Designing a minibinder for a YbaB/EbfC family protein

The target is a YbaB/EbfC family DNA-binding protein from Weeksellaceae.

Target sequence: MLKNISTEKTILLRQKQEEIKRKLDQEFIIYNSGHISIRLSLLGNIIEISNPGSKGLIDIITIINEATTEARQLFDVKQAEMLQKELVNLI

Starting binder: MSDKEIEVEGKSLREKRQEKAKKYILTNLKLQMILLKQLMEDNPDKKEELEKAYKEVEKQVKEIEKAPYEEWPKKYSEATDYLLDIFEKYSS

Backbone model:
Amino acid sequence: MLKNISTEKTILLRQKQEEIKRKLDQEFIIYNSGHISIRLSLLGNIIEISNPGSKGLIDIITIINEATTEARQLFDVKQAEMLQKELVNLI
Amino acid sequence: MSDKEIEVEGKSLREKRQEKAKKYILTNLKLQMILLKQLMEDNPDKKEELEKAYKEVEKQVKEIEKAPYEEWPKKYSEATDYLLDIFEKYSS
């Protein structure tokens, strides 16, 4: 069966979604809360925490959970934004 | 700051990001519905099944619009997975 234009567009869409995910997997953010700064990937992997001794343990855990939540939300936002640019080009 | 590092200020910008995310999510789903219509036109032997899929996505978009933002990323992911499965199944 010969592929048509809509079939080619759907294959390319899947490829672009995978490409976007790969690019976003390499991105990092810095989350600031008071004197604490956390550098983490958009997937939530913690790279560095500055001034951890400025807070008690429960506060640090809370800030980490907030940072990972923000990172995942930002991942979803950026993924949607990047996909929109690709969809406009496909259609 | 590098292209890979974005500074996130506590909660002060969260609502603006949520509204921006809502716009992208809804637009992306509607654009994929346009692609689904193109697939229907190119595959008339599958039109009835693809029309059911189109109506299902319309329902999912309405449910997303009514949901609190905390549910949007999960519902968007589910809708996107559904669409990709449809595209893969009926584009061959």
């Amino acid at each position: 069966m010969l592929k048509n234009i809509s079939t080619e567009k759907t294959i390319l869409l899947r490829q672009k979604q995978e490409e976007i995910k790969r690019k976003l997997d390499q991105e990092f953010i810095i989350y600031n809360s008071g004197h604490i700064s956390i550098r983490l990937s958009l997937l939530g992997n913690i790279i560095e925490i500055s001034n951890p001794g400025s807070k008690g343990l429960i506060d640090i855990i809370t800030i980490i959970n907030e940072a990972t939540t923000e990172a995942r939300q930002l991942f979803d936002v950026k993924q949607a934004e990047m996909l929109q640019k690709e969809l406009v080009n496909l259609i | 700051m590098s292209d890979k590092e974005i500074e996130v200020e506590g909660k002060s910008l969260r609502e603006k990001r949520q509204e921006k995310a809502k716009k992208y999510i809804l637009t992306n789903l509607k654009l994929q519905m346009i692609l689904l219509k193109q697939l229907m036109e190119d595959n008339p032997d599958k039109k009835e099944e693809l029309e059911k899929a189109y109506k299902e996505v319309e329902k999912q978009v309405k449910e997303i619009e009514k949901a609190p933002y905390e549910e949007w990323p999960k519902k968007y992911s589910e809708a996107t997975d559904y669409l990709l499965d449809i595209f893969e199944k009926y584009s061959s």

All structures and binding effects here are computed predictions, not laboratory measurements.

Would the binder replacements L39→Q and F87→R likely compromise its hold on the target? In the starting design, our first baseline, L39 rests against target S6, and F87 against target T10 and L13. Yes, the predicted hold is far weaker, and no reliable pose emerges. Both replacements put polar groups where nonpolar ones packed, and burying arginine beside a leucine may be especially costly.

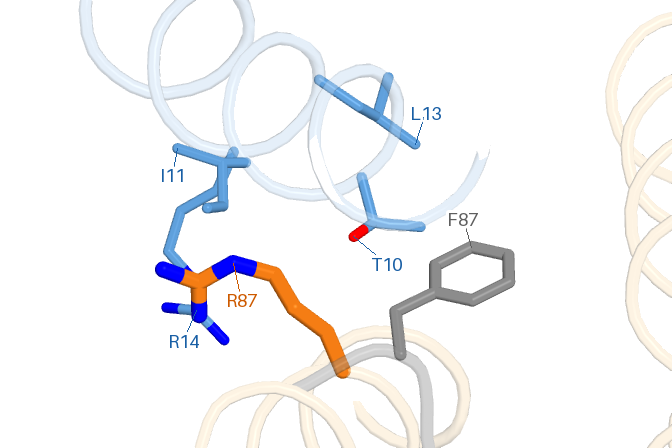
F87→R overlaid on the baseline pose near target T10, I11, L13 and R14, with the old side chain gray, the new one orange and target residues blue. Each close-up shows one of several predicted models, with close polar atoms joined by dashes; the text follows the consensus of the predictions, so the two can differ.

Do I6→Q, L35→R and E88→S compromise binding relative to the baseline? Binder I6 has no steady partner, L35 lies against target K9 and T10, and E88 forms a salt bridge with target R14. Yes, predicted binding falls sharply, and the binder cannot be placed with confidence. Plausibly, arginine is repelled by K9 while serine gives up a useful charge pair.

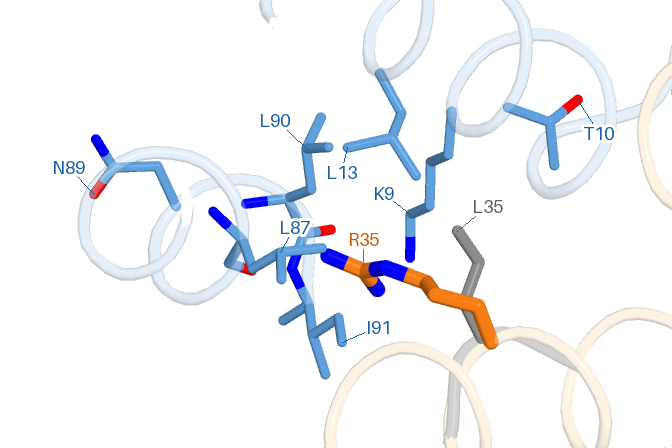
L35→R overlaid on the baseline pose near target K9, T10, L13 and L87.

Do K11→F, R14→F and S91→A raise, lower or preserve binding? Binder K11 has no lasting contact, R14 pairs with target E70, and S91 hydrogen-bonds to target T7 and T10. They roughly preserve it in the prediction. F11 and A91 only graze the target, but F14 packs against target T69 and Q73, and binder Y69 also reaches Q73. New packing may offset the lost polar bonds, but the baseline stays.

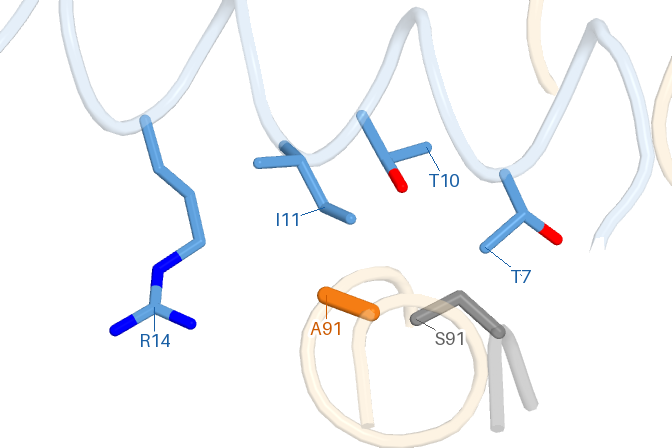
S91→A near target T7, T10, I11 and R14, with the old binder overlaid on the new pose.

Would L13→N, L84→M and S91→Q likely loosen the hold? Binder L13 makes no steady contact, L84 touches target Q17, and S91 bonds to target T7 and T10. Unlikely; the hold would probably tighten, so this becomes the baseline. N13 remains unengaged, M84 spans target R14 and Q17, and Q91 bonds to the target's T10 backbone and packs against I11. Binder V8 and G10 also gain backbone hydrogen bonds with target N32. Longer side chains and strand pairing may both contribute.

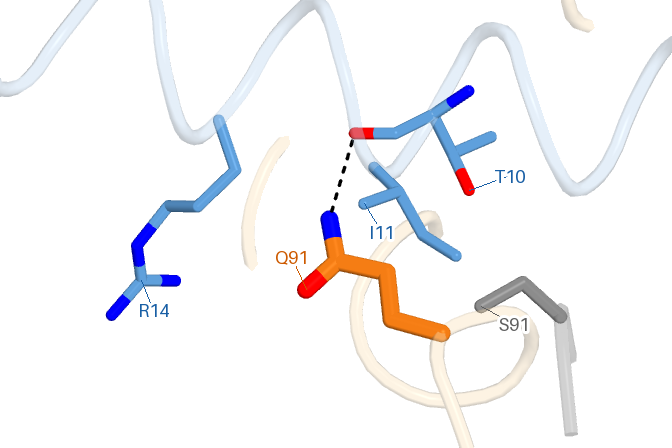
S91→Q near target T10, I11 and R14, with the old binder overlaid on the new pose.

Do E9→N and D42→H compromise binding? Binder E9 brushes target N32, while D42 touches target N4 and hydrogen-bonds to both the side chain and backbone of S6. Yes, predicted binding is weaker. N9 gains a bond to N32, but H42 hardly reaches S6, and binder L35 and L39 lose nearby packing. The compact aspartate probably secures this end of the helix better than a ring does.

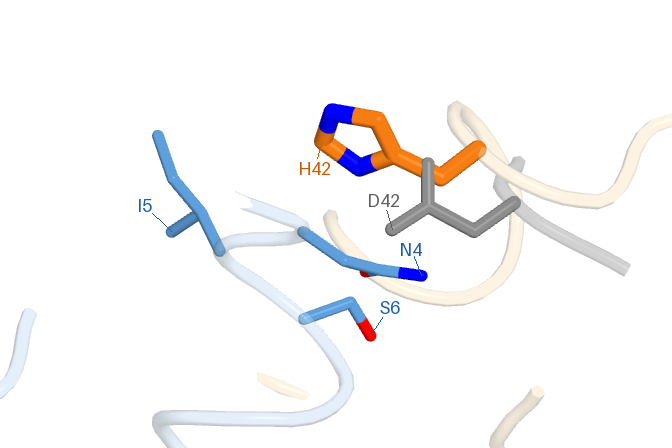
D42→H near target N4, I5 and S6.

Do K11→L, L31→R and F87→L strengthen, weaken or preserve binding? Binder K11 now pairs with target E66, L31 meets target L87, and F87 covers target T10 and L13. They weaken it greatly in the model, leaving no trustworthy pose. An earlier round tolerated losing K11, before it had this partner, so suspicion falls more on placing a charge against L87 or removing the aromatic ring.

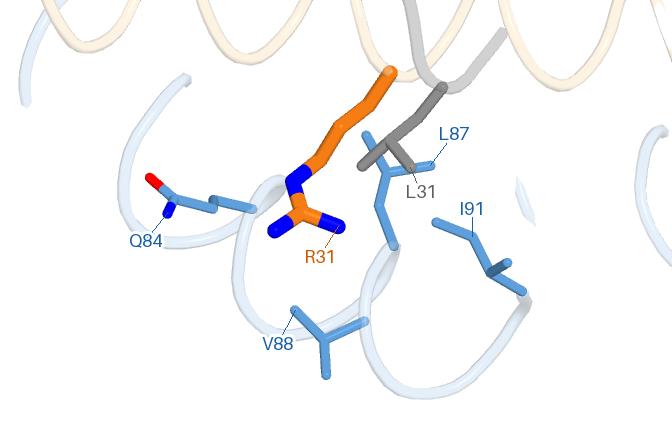
L31→R near target Q84, L87, V88 and I91.

Would I25→L and L39→I likely compromise the hold? Binder I25 skims target A80, and L39 contacts target S6 and T10. Yes, they likely would. L25 gains packing against target D76 and A80, but I39 keeps only S6, and binder T27, Q32 and L35 each lose a contact. Moving a side chain's branch point may be enough to shift how the helix sits.

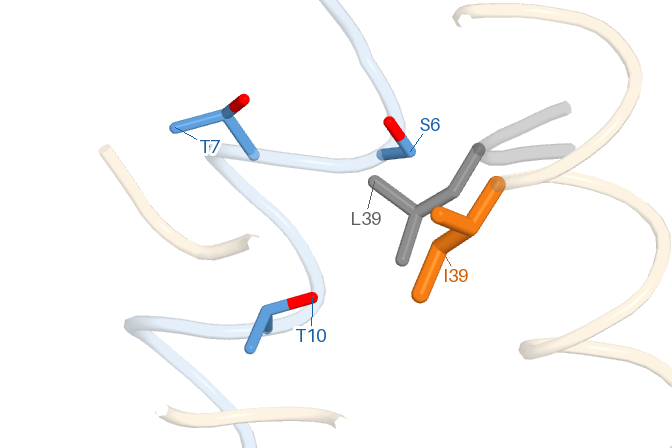
L39→I near target S6, T7 and T10.

Do E7→K, P73→H and S77→Q compromise binding? Binder E7 lightly touches target I30 and N32, P73 rests on target D76, and S77 has no regular partner. No, they are a predicted improvement and form the new baseline. H73 hydrogen-bonds to D76, which proline cannot do, and binder V8 gains packing against target E70. K7 and Q77 contribute little direct contact here, making histidine the most apparent explanation, though it is not tested alone.

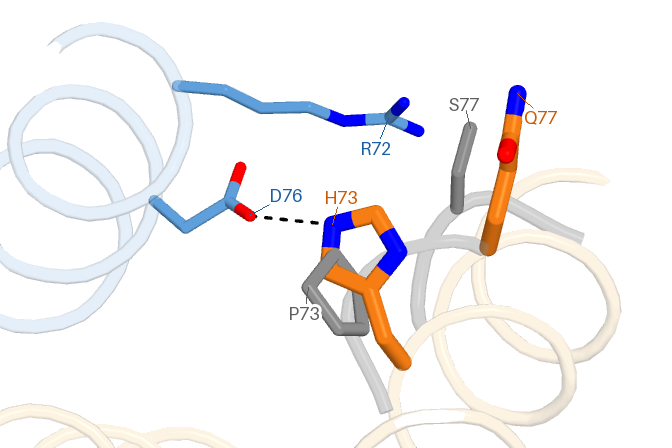
P73→H and S77→Q near target R72 and D76.

Do K11→E, R17→V and L31→I raise, lower or preserve binding? Binder K11 and R17 form salt bridges with target E66 and E70 respectively, and L31 packs against target L87. They lower predicted binding. E11 disengages, V17 settles against target Q73, and I31 touches target L87 and I91. The likely cost is losing both positive charges, and adding a negative one, beside an acidic patch.

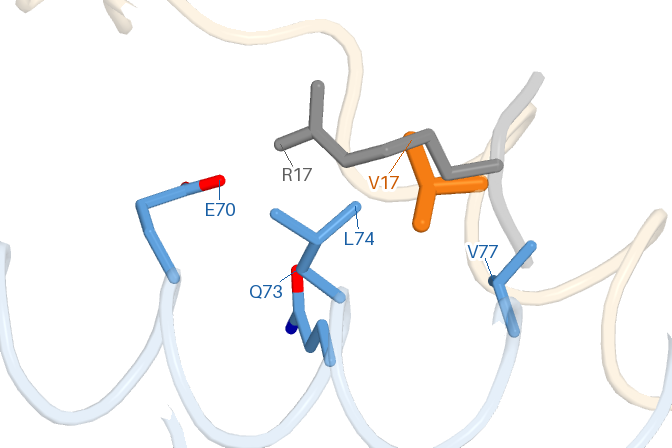
R17→V near target E70, Q73, L74 and V77.

Would V8→I, R14→I and N43→P likely weaken the hold? Binder V8 pairs with the target strand at I30 and N32 and touches Y31 and E70. Binder R14 engages target E70 and Q73, while N43 grazes target N4 and S6. Yes, a weaker hold is expected. I8 keeps the strand pairing, but I14 retains only Q73, and binder D42, next to the new proline, loses its bonds to S6. Since R14 was replaced earlier without a net loss, the missing salt bridge may be only part of the cause.

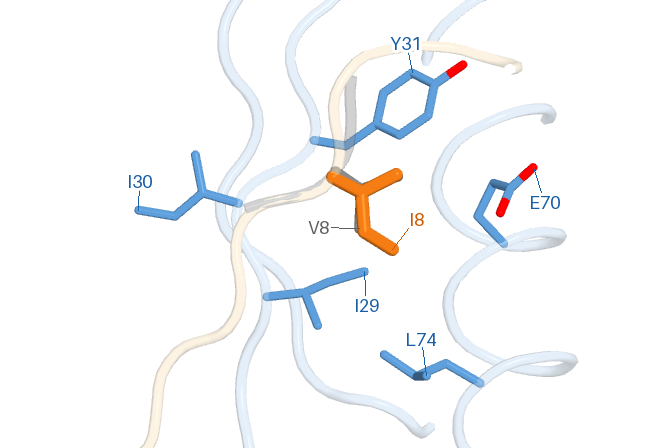
V8→I near target I29, I30, Y31, E70 and L74.

Do Y24→I, E41→A and Y76→F compromise binding? Binder Y24 lies across target A80, E81 and Q84, E41 has no steady contact, and Y76 just reaches target L83. No, predicted binding improves, and all three enter the baseline. I24 packs against target V77 and E81, F76 meets target D76, and A41 stays unengaged. Binder A21, I25 and N28 also gain packing, suggesting that trimming the tyrosines lets the helices settle closer.

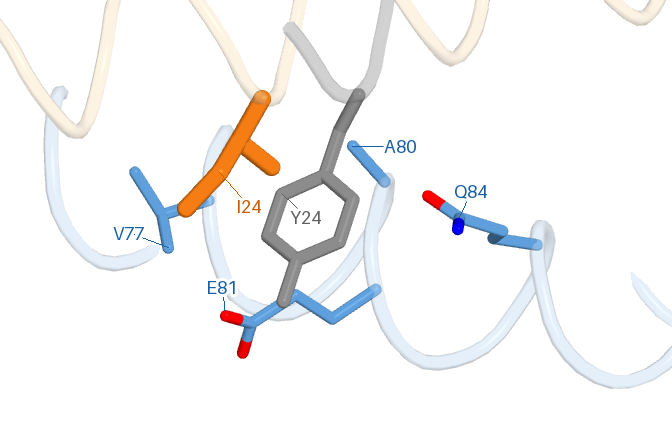
Y24→I near target V77, A80, E81 and Q84.

Do I6→V, N28→D and Q77→S increase, reduce or preserve binding? Binder I6 packs against target I29 and pairs with the I30 backbone, N28 bonds to the target's A80 backbone, and Q77 now bonds to target D76 and Q79. They sharply reduce predicted binding. V6 and S77 lose steady contact, while D28 touches target A80 and L83 without the hydrogen bond. Aspartate cannot donate to a backbone carbonyl, and serine is probably too short, so several anchors seem to go together.

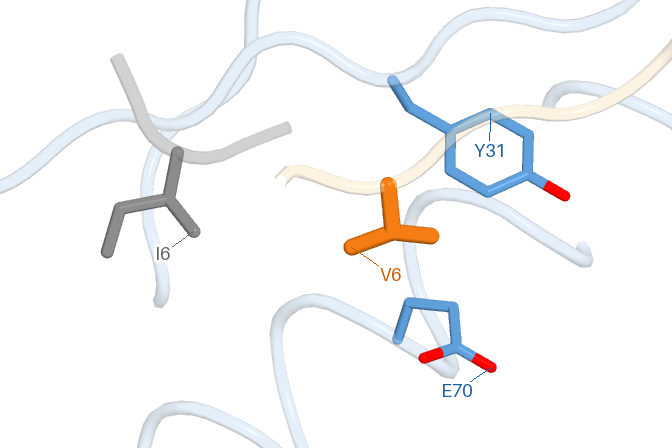
I6→V near target Y31 and E70, with the old binder overlaid on the new pose.

Would Q18→L, L31→I and I34→L likely compromise the hold? Binder Q18 has no steady partner, L31 touches target Q84, L87 and I91, and I34 also meets I91. Unlikely; the hold probably stays about the same, and the baseline stands. L18 brushes target E70 and Q73, I31 keeps Q84 and L87, and L34 only skims I91. Gains along the binder's strand may compensate. Isoleucine at 31 appears tolerable, which points to the charge changes in the earlier round containing it.

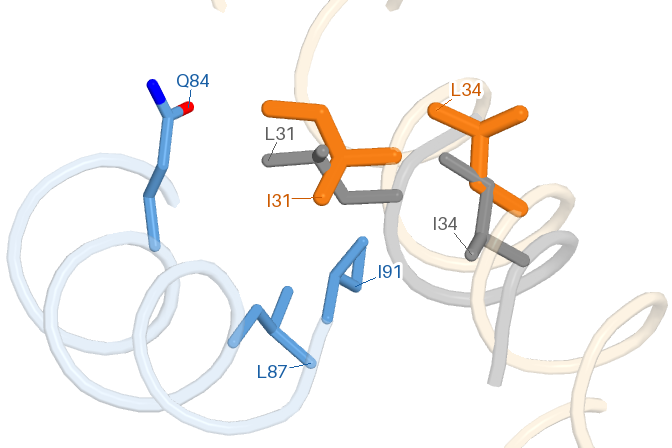
L31→I and I34→L near target Q84, L87 and I91.

Do N28→Q, N43→R and Y69→I compromise binding? Binder N28 bonds to the target's A80 backbone, N43 barely meets target N4 and S6, and Y69 lies on target T69 and Q73. No, predicted binding roughly matches the baseline, which is kept. I69 retains both partners, R43 has none, and Q28 packs against target A80 and L83 without the bond. That bond thus looks dispensable, so any harm from D28 may owe more to its charge.

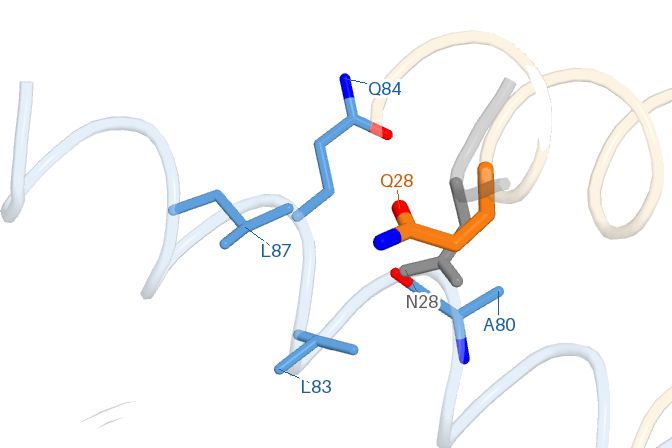
N28→Q near target A80, L83, Q84 and L87.

Do I25→V, H73→P and F76→Y raise, lower or preserve binding? All three binder residues pack against target D76, and H73 also hydrogen-bonds to it and touches target R72. They lower predicted binding substantially. V25 just grazes target A80, P73 scarcely touches D76, and Y76 loses steady contact. Binder Q77 loses its D76 bond too, so the cluster around this aspartate appears important as a whole.

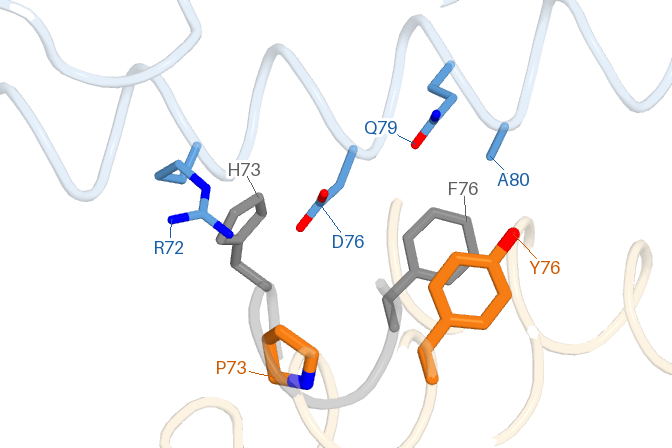
H73→P and F76→Y near target R72, D76, Q79 and A80.

Would L35→V and Q38→H likely loosen the hold? Binder L35 packs against target K9 and T10, and Q38 hydrogen-bonds to K9. Unlikely; the hold would probably tighten, and both replacements are kept. V35 now packs against target L90 and I91, with H38 also on I91. Elsewhere, binder E5 and D85 gain salt bridges with target R39 and R14 respectively. A small nonpolar residue and a ring seem to suit the hydrophobic end of the target's helix.

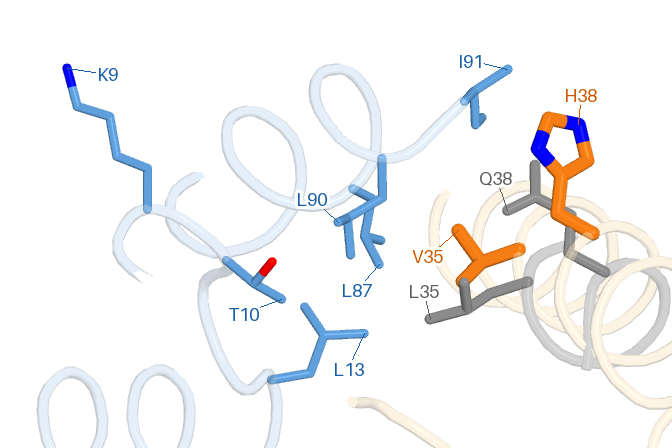
L35→V and Q38→H near target K9, T10, L13, L87, L90 and I91.

This design is the best overall, with a confidently modelled interface and far better predicted binding than the start. It carries E7→K, L13→N, Y24→I, L35→V, Q38→H, E41→A, P73→H, Y76→F, S77→Q, L84→M and S91→Q.

Final binder: MSDKEIKVEGKSNREKRQEKAKKIILTNLKLQMIVLKHLMADNPDKKEELEKAYKEVEKQVKEIEKAPYEEWHKKFQEATDYLMDIFEKYQS

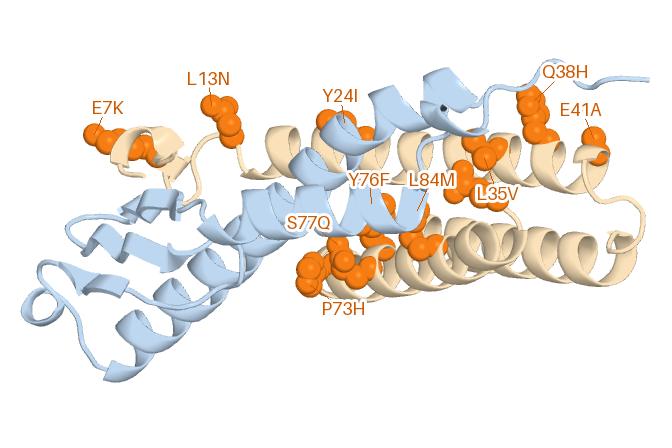
The final complex, with the target pale blue, the binder pale orange and side chains that differ from the start as orange spheres.

What does this target want from a binder? Because replacements came in groups, individual preferences remain inferences. The predictions favor a strand through binder I6, V8 and G10 that pairs with target F28, I30 and N32. They favor nonpolar side chains at binder 24, 25, 31, 34 and 35 along the target's long helix, from D76 to I91, with a neutral amide at 28. Target D76 suits hydrogen-bond donors at binder 73 and 77, backed by phenylalanine at 76. Binder M84, F87 and Q91 cover the region around target L13.

The predictions also favor complementary charges: positive at binder 14 and 17 for target E66 and E70, and negative at binder 5, 85 and 88 for target R39 and R14. They argue against arginine at binder 31, 35 or 87, aspartate at 28, and shortening I6, I25 or F87. Replacing L39 or D42, or stripping contacts from target D76, also accompanies weaker predicted binding.